Q: The target is a lipoate--protein ligase from the TACK group.

Target sequence: MRRTSMGKTLKVEMTMNVSEGRIVNVTISGDFFAYPSETLEELELEIRGKTVEEALKIIDDYEGRVKLVGASLQDVKQLIQQAGREKPDRKSPA

Starting nanobody, numbered sequentially along the chain: QVQLQESGGGLVQAGGSLRLSCAASGNDAGFTNLGWYRQAPGKEREFVAAIDWDGETIYADSVKGRFTISRDNAKNTVYLQMNSLKPEDTAVYYCASSYRIYWGQGTQVTVSS

Co-folded model of the target and the binder:
Amino acid sequence: MRRTSMGKTLKVEMTMNVSEGRIVNVTISGDFFAYPSETLEELELEIRGKTVEEALKIIDDYEGRVKLVGASLQDVKQLIQQAGREKPDRKSPA
Amino acid sequence: QVQLQESGGGLVQAGGSLRLSCAASGNDAGFTNLGWYRQAPGKEREFVAAIDWDGETIYADSVKGRFTISRDNAKNTVYLQMNSLKPEDTAVYYCASSYRIYWGQGTQVTVSS
């Protein structure tokens, strides 16, 4: 999943366990910087095994613990929320 | 796509100064955020400073007050002015245009006592 913020690219790659509704893996990348950068890596690890709703609350807790330029944690939340609602593999075959 | 070229590294005495440059080229060079990381032998690469397109900056705590990042948007170039250099600042300095995507080849900075 990819989003451009102020003409920049922010990418969230997320894998879900569809039957459990839980995040297996997430990687955040893009045209931005984060400090401390290890704190953003910690965020990625912390949301593994969580539902999307739980992940959004965890991301809120990281506000003020990591500073970003070129993107925001709100942008990350929005992409994760969108990815959780997109389910071509989870949609009823209708 | 962005290509990055660092320059300005070298050998300097403790207490001295250097200015590093990073020239960005490619289709998105004028809109990209630019920053610096460094890697000392046997250590992991660490963040130094970054500047966004609007001129907002971040500095690692270890360099605040000694290093200044600036940007010349007309030249798509970012500068790292390094003052009051210490032997601990010895590292290869990498220009970067994004988190986890693009780095330059690096420029060596050696600070002797």

All structures and effects on binding discussed here are computed, not measured.

What does L34N do in the binder's CDR1, where the leucine only grazes target F33?

A: It is predicted to weaken binding, and no reliable bound pose emerges. So light a contact hardly explains the loss. This position usually faces a nanobody's core, so a polar side chain may unsettle the fold.

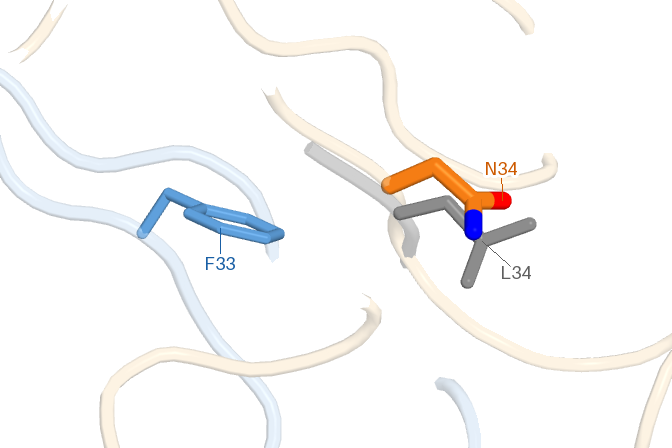
Binder change L34N near target F33, with the old side chain gray, the new one orange and target residues blue. Dashes in these pictures mark polar contacts in a single prediction; the text counts only contacts that most of the models share.

Q: What about L34P, G35L and Y99H together? Binder L34 and G35 brush target F33, while Y99 in CDR3 packs against target I28, F32 and L40 and forms backbone hydrogen bonds with G30 and F32.

A: The combination is predicted to weaken binding, again without a trustworthy pose. Proline could distort the backbone, leucine could crowd the site and histidine offers less nonpolar surface, but this variant cannot separate them.

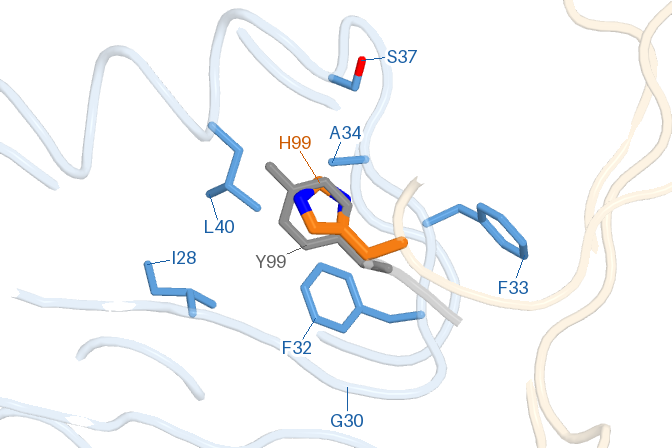
Binder change Y99H with target I28, G30, F32 and L40.

Q: Binder T32 in CDR1 hydrogen-bonds to target D31. How does T32K fare?

A: Predicted binding is about the same, so the starting sequence remains the working design. The lysine makes a salt bridge with D31, but binder N33 loses a backbone hydrogen bond to that residue and Y99 loses contact with target I28. The gain and losses may cancel.

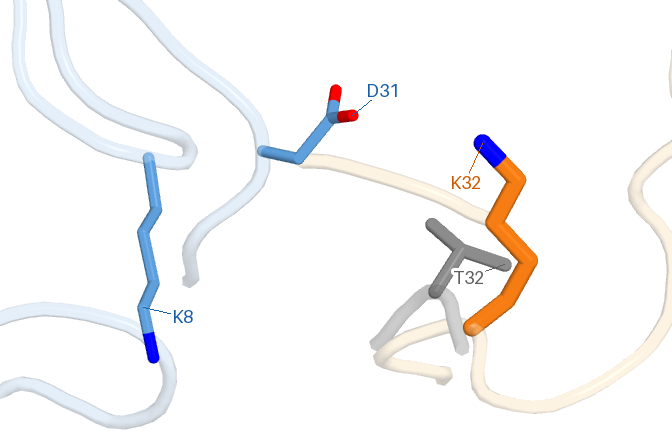
Binder change T32K with target K8 and D31.

Q: Suppose T32K comes with I58L and S98G. Binder T32 bonds to target D31, I58 in CDR2 rests on target Y35, K67, L68 and V69, and S98 in CDR3 lies against D31.

A: This variant is predicted to strengthen binding, and all three changes enter the working design. L58 packs against target A34, Y35, K67 and V69, while K32 only skims D31 and G98 lightly touches target G30 through F33. Binder E56 replaces D52 against V69, and binder K64 comes near the like-charged target K67. Leucine may fit better, or glycine may let CDR3 settle, but neither can be credited alone.

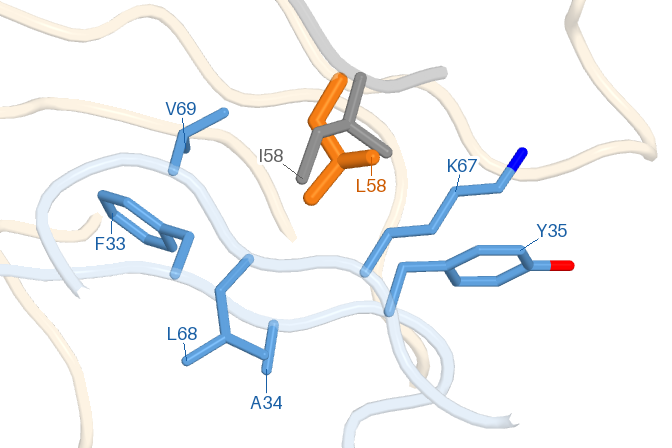
Binder change I58L with target A34, Y35, K67, L68 and V69.

Q: What happens with L58Y, replacing the leucine that sits against target A34, Y35, K67 and V69?

A: It is predicted to weaken binding sharply, leaving no dependable pose. A rigid aromatic ring is probably too bulky for a space that accepts leucine or isoleucine.

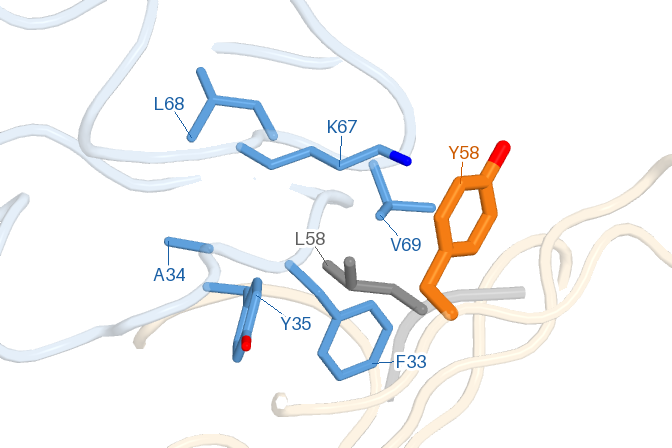
Binder change L58Y with target A34, Y35, K67 and V69.

Q: And L34S, at the binder leucine that grazes target F33?

A: The serine is expected to weaken binding. It still brushes F33, but contacts vanish elsewhere: binder E56 with target V69, L58 with target A34, and the packing of D61 on target Y35. Together with the asparagine result, this suggests that L34 supports the binding surface from within.

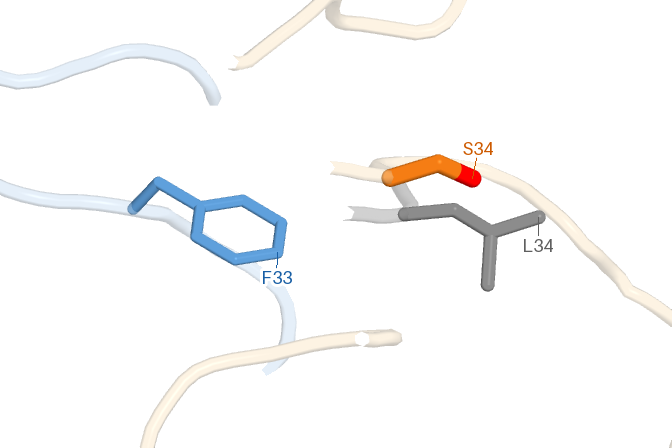
Binder change L34S near target F33.

Q: In CDR3, binder R100 touches target T27, hydrogen-bonds to the backbone of I28 and forms a salt bridge with E44. What does R100K do?

A: It leaves predicted binding essentially unchanged and is not kept. Lysine gives up those contacts but pairs with target E41. With two glutamates on this helix, either long, positive side chain can apparently find a partner.

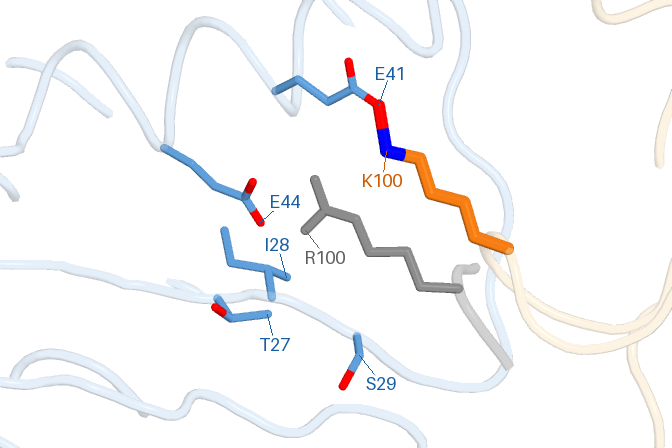
Binder change R100K with target T27, I28, E41 and E44.

Q: Binder A50 in CDR2 packs against target F33. What is the effect of A50F?

A: The change is predicted to weaken binding greatly, and no convincing complex forms. Target F33 is already surrounded by binder Y37, F47, A50 and A96, so an added ring probably takes the room it needs.

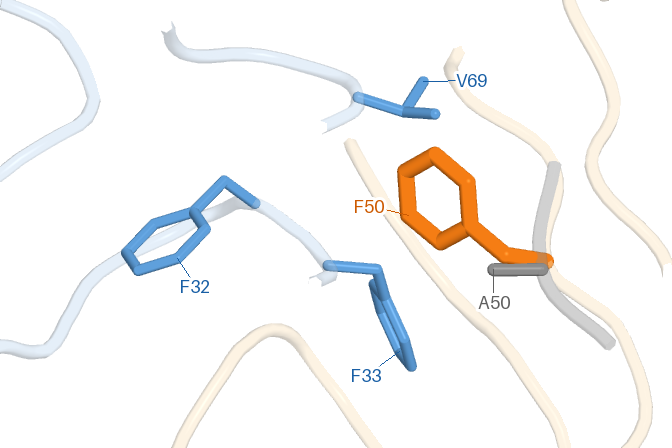
Binder change A50F with target F32, F33 and V69.

Q: How about I101G, where the CDR3 isoleucine leans on target G30?

A: This one is predicted to strengthen binding and joins the working design. The glycine has no lasting contact with the target, and binder E56 leaves target V69, so the contacts do not explain the gain. Extra backbone freedom might help the neighboring binder Y99 and R100 settle.

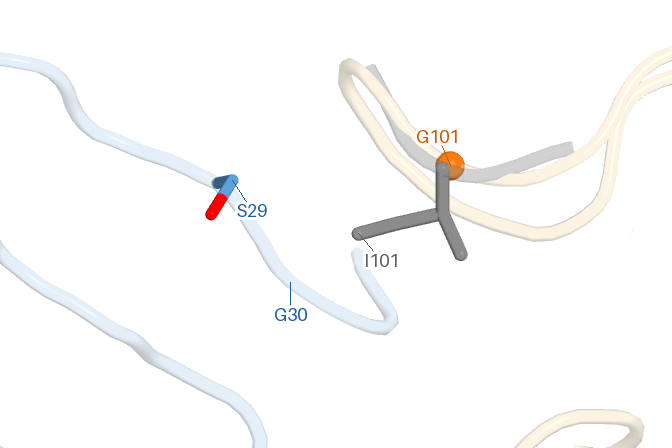
Binder change I101G with target S29 and G30.

Q: Binder Y99 packs against target I28, F32 and L40, with backbone bonds to G30 and F32. What comes of Y99D?

A: Aspartate is predicted to weaken binding. Of those partners it keeps only F32, through packing and a backbone bond. Binder D54 gains a salt bridge with target K8, but N33 loses a backbone bond to target D31, D61 stops packing on target Y35, and A96 leaves target F33. A short, charged side chain seems a poor cover for this hydrophobic patch.

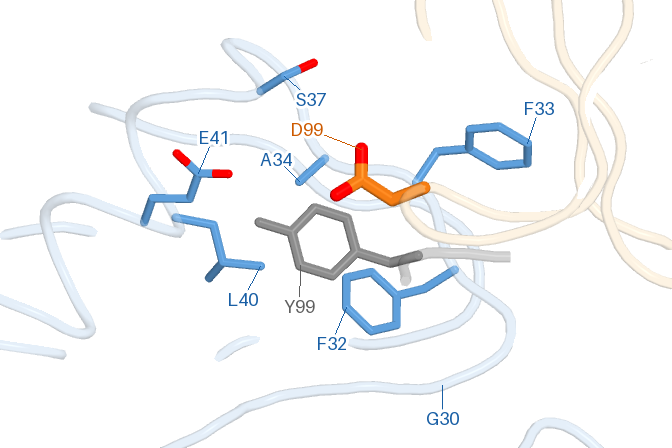
Binder change Y99D with target G30, F32, L40 and E41.

Q: Consider N33V, A96S and S97H. Binder N33 in CDR1 hydrogen-bonds with target D31 and packs against it and F33. In CDR3, A96 rests on target F33 and S97 just reaches it.

A: Together they make little difference to predicted binding, and the working design stays as it is. V33 keeps its backbone bond to target D31, loses the other hydrogen bond, and packs against D31, F32, F33 and V69. S96 still meets F33, while H97 skims target G30, D31 and F33. Added packing may offset the lost bond, though the individual effects are unknown.

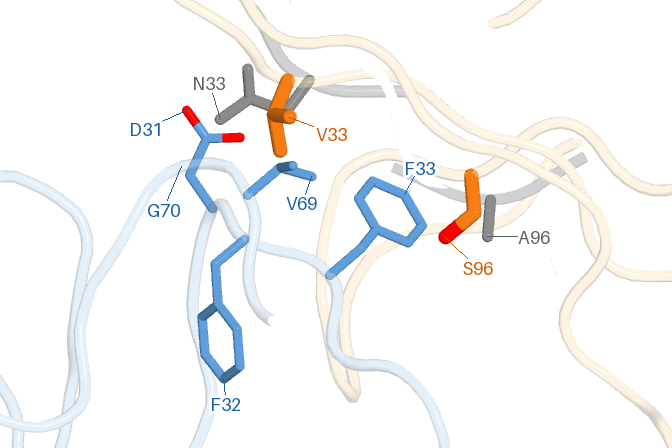
Binder changes N33V and A96S with target D31, F32, F33 and V69.

Q: Binder L58 now contacts target A34, Y35, K67, L68 and V69. What does L58F do?

A: It is predicted to weaken binding severely, with no credible pose. Phenylalanine lacks tyrosine's hydroxyl yet also fares badly, which points to the ring itself as the obstacle.

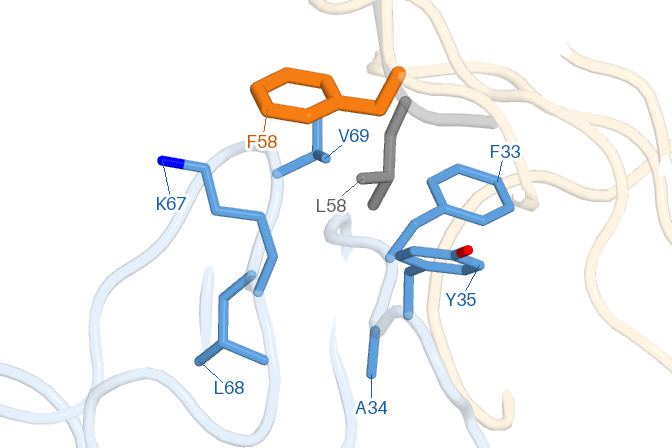
Binder change L58F with target A34, Y35, K67, L68 and V69.

Q: What if L58F is combined with G35V and Y59G? Binder L58 has those same partners, G35 brushes target F33, and Y59 in CDR2 brushes target Y35.

A: The trio is expected to weaken binding by a wide margin, and the pose is again uncertain. L58F does that much alone, so all we learn of the other two changes is that they do not rescue it.

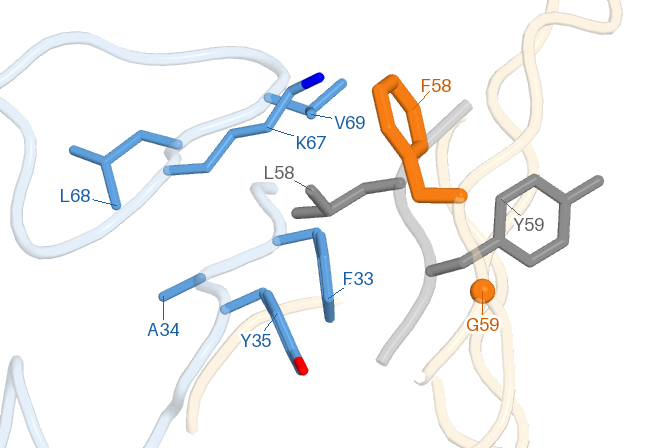
Binder changes L58F and Y59G with target F33, A34, Y35, K67 and V69.

Q: How does L58Y behave now that the working design carries G101, with the leucine against target A34, Y35 and K67 through V69?

A: As before, tyrosine is predicted to weaken binding drastically and gives no reliable pose. The change in CDR3 apparently makes no room for a ring in CDR2.

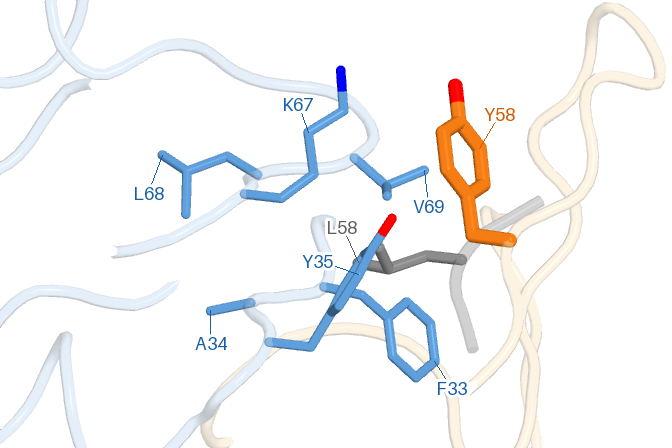
Binder change L58Y with target A34, Y35, K67, L68 and V69.

Q: And L58A, which puts a small side chain in place of the leucine touching those target residues?

A: It too is predicted to weaken binding, though less than the aromatics. Alanine reaches only target K67, and binder D61 no longer packs against target Y35. The site seems to need a medium-sized side chain, with alanine underfilling it and rings overfilling it.

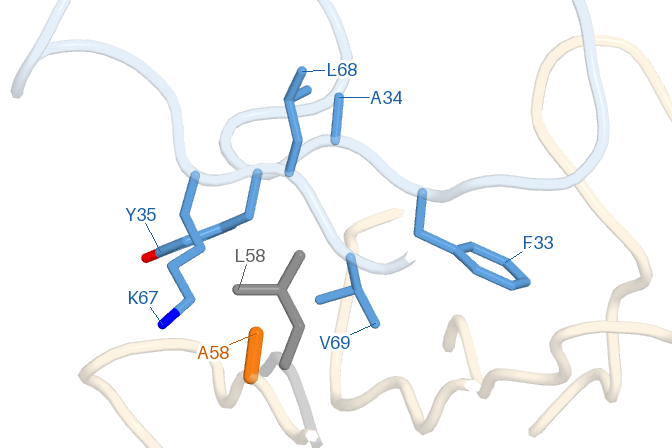
Binder change L58A with target A34, Y35, K67, L68 and V69.

Q: What about R100T? The binder's arginine contacts target T27, the backbone of I28 and the charge of E44.

A: Threonine is predicted to weaken binding. It merely grazes target S29 and G30, and binder A96 loses contact with target F33. Since lysine is tolerated, the likely problem is the lack of reach and positive charge needed to meet target E41 or E44.

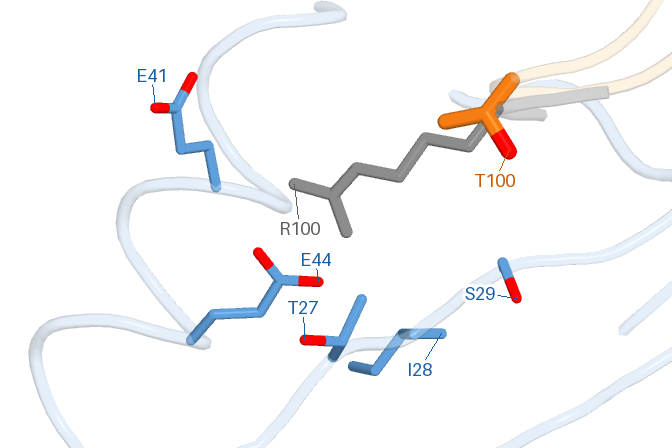
Binder change R100T with target T27, I28, S29, E41 and E44.

Q: Binder G35 lies at the edge of contact with target F33. What does G35L do on its own?

A: It is predicted to weaken binding heavily, and no well-defined pose appears. Glycine probably matters for the space it leaves, which a leucine would deny to target F33 or to neighboring binder side chains.

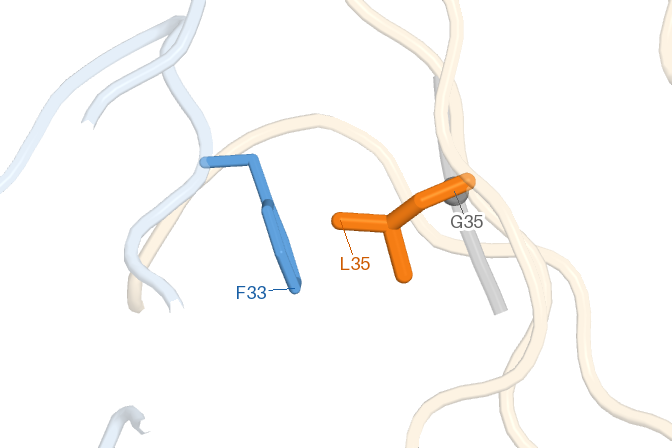
Binder change G35L near target F33.

Q: In CDR2, binder D52 only skims target V69 and G70. How does D52T fare?

A: It is predicted to strengthen binding and is carried forward. T52 packs against target V69 and binder E56 returns to that residue, although L58 loses target L68 and A96 loses target F33. Threonine is uncharged and carries a methyl group, which plausibly suits a valine neighbor better than a carboxylate does.

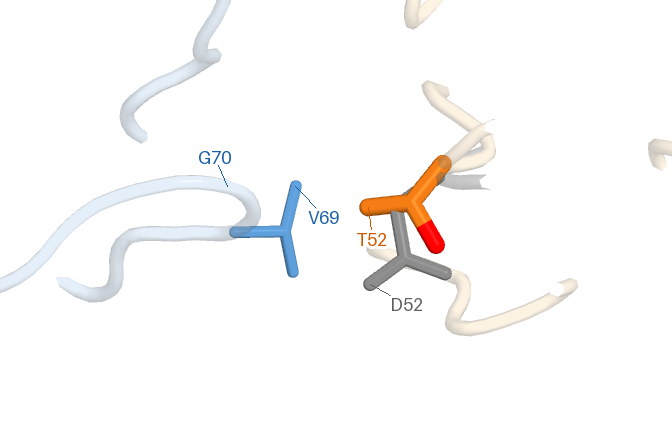
Binder change D52T with target V69 and G70.

Q: Which design is best overall, and what does this target want from a binder?

A: The best carries T32K, D52T, I58L, S98G and I101G. It is predicted to bind far more strongly than the starting nanobody, with a confidently modelled interface.

Its sequence is: QVQLQESGGGLVQAGGSLRLSCAASGNDAGFKNLGWYRQAPGKEREFVAAITWDGETLYADSVKGRFTISRDNAKNTVYLQMNSLKPEDTAVYYCASGYRGYWGQGTQVTVSS

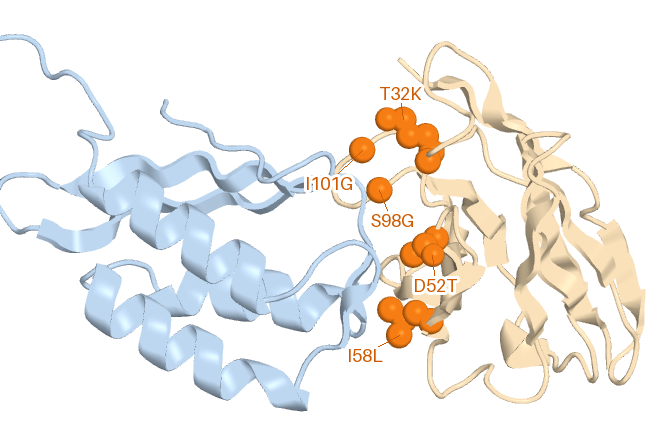
The whole final complex, with the target pale blue, the binder pale orange and side chains that differ from the start as orange spheres.

The predictions favor a roomy cradle for target F33, lined by binder N33, Y37, F47 and A50, with glycine at binder position 35 and a small residue at 50. Binder F47, A60 and D61 hold target Y35, and N33 hydrogen-bonds with target D31. They favor a medium aliphatic residue such as leucine at binder 58, against target A34, Y35, K67 and V69, and threonine over aspartate at binder 52, beside V69.

In CDR3, they favor tyrosine at 99, covering target I28, F32 and L40 while its backbone pairs with G30 and F32. Binder position 100 does best with a long, positive side chain for target E41 or E44, and 101 does better as glycine than as isoleucine. The changes they disfavor are added bulk at binder 35 or 50, an aromatic or alanine at 58, aspartate at 99, a short neutral residue at 100, and polar replacements for L34, which seems to support the interface while hardly touching the target.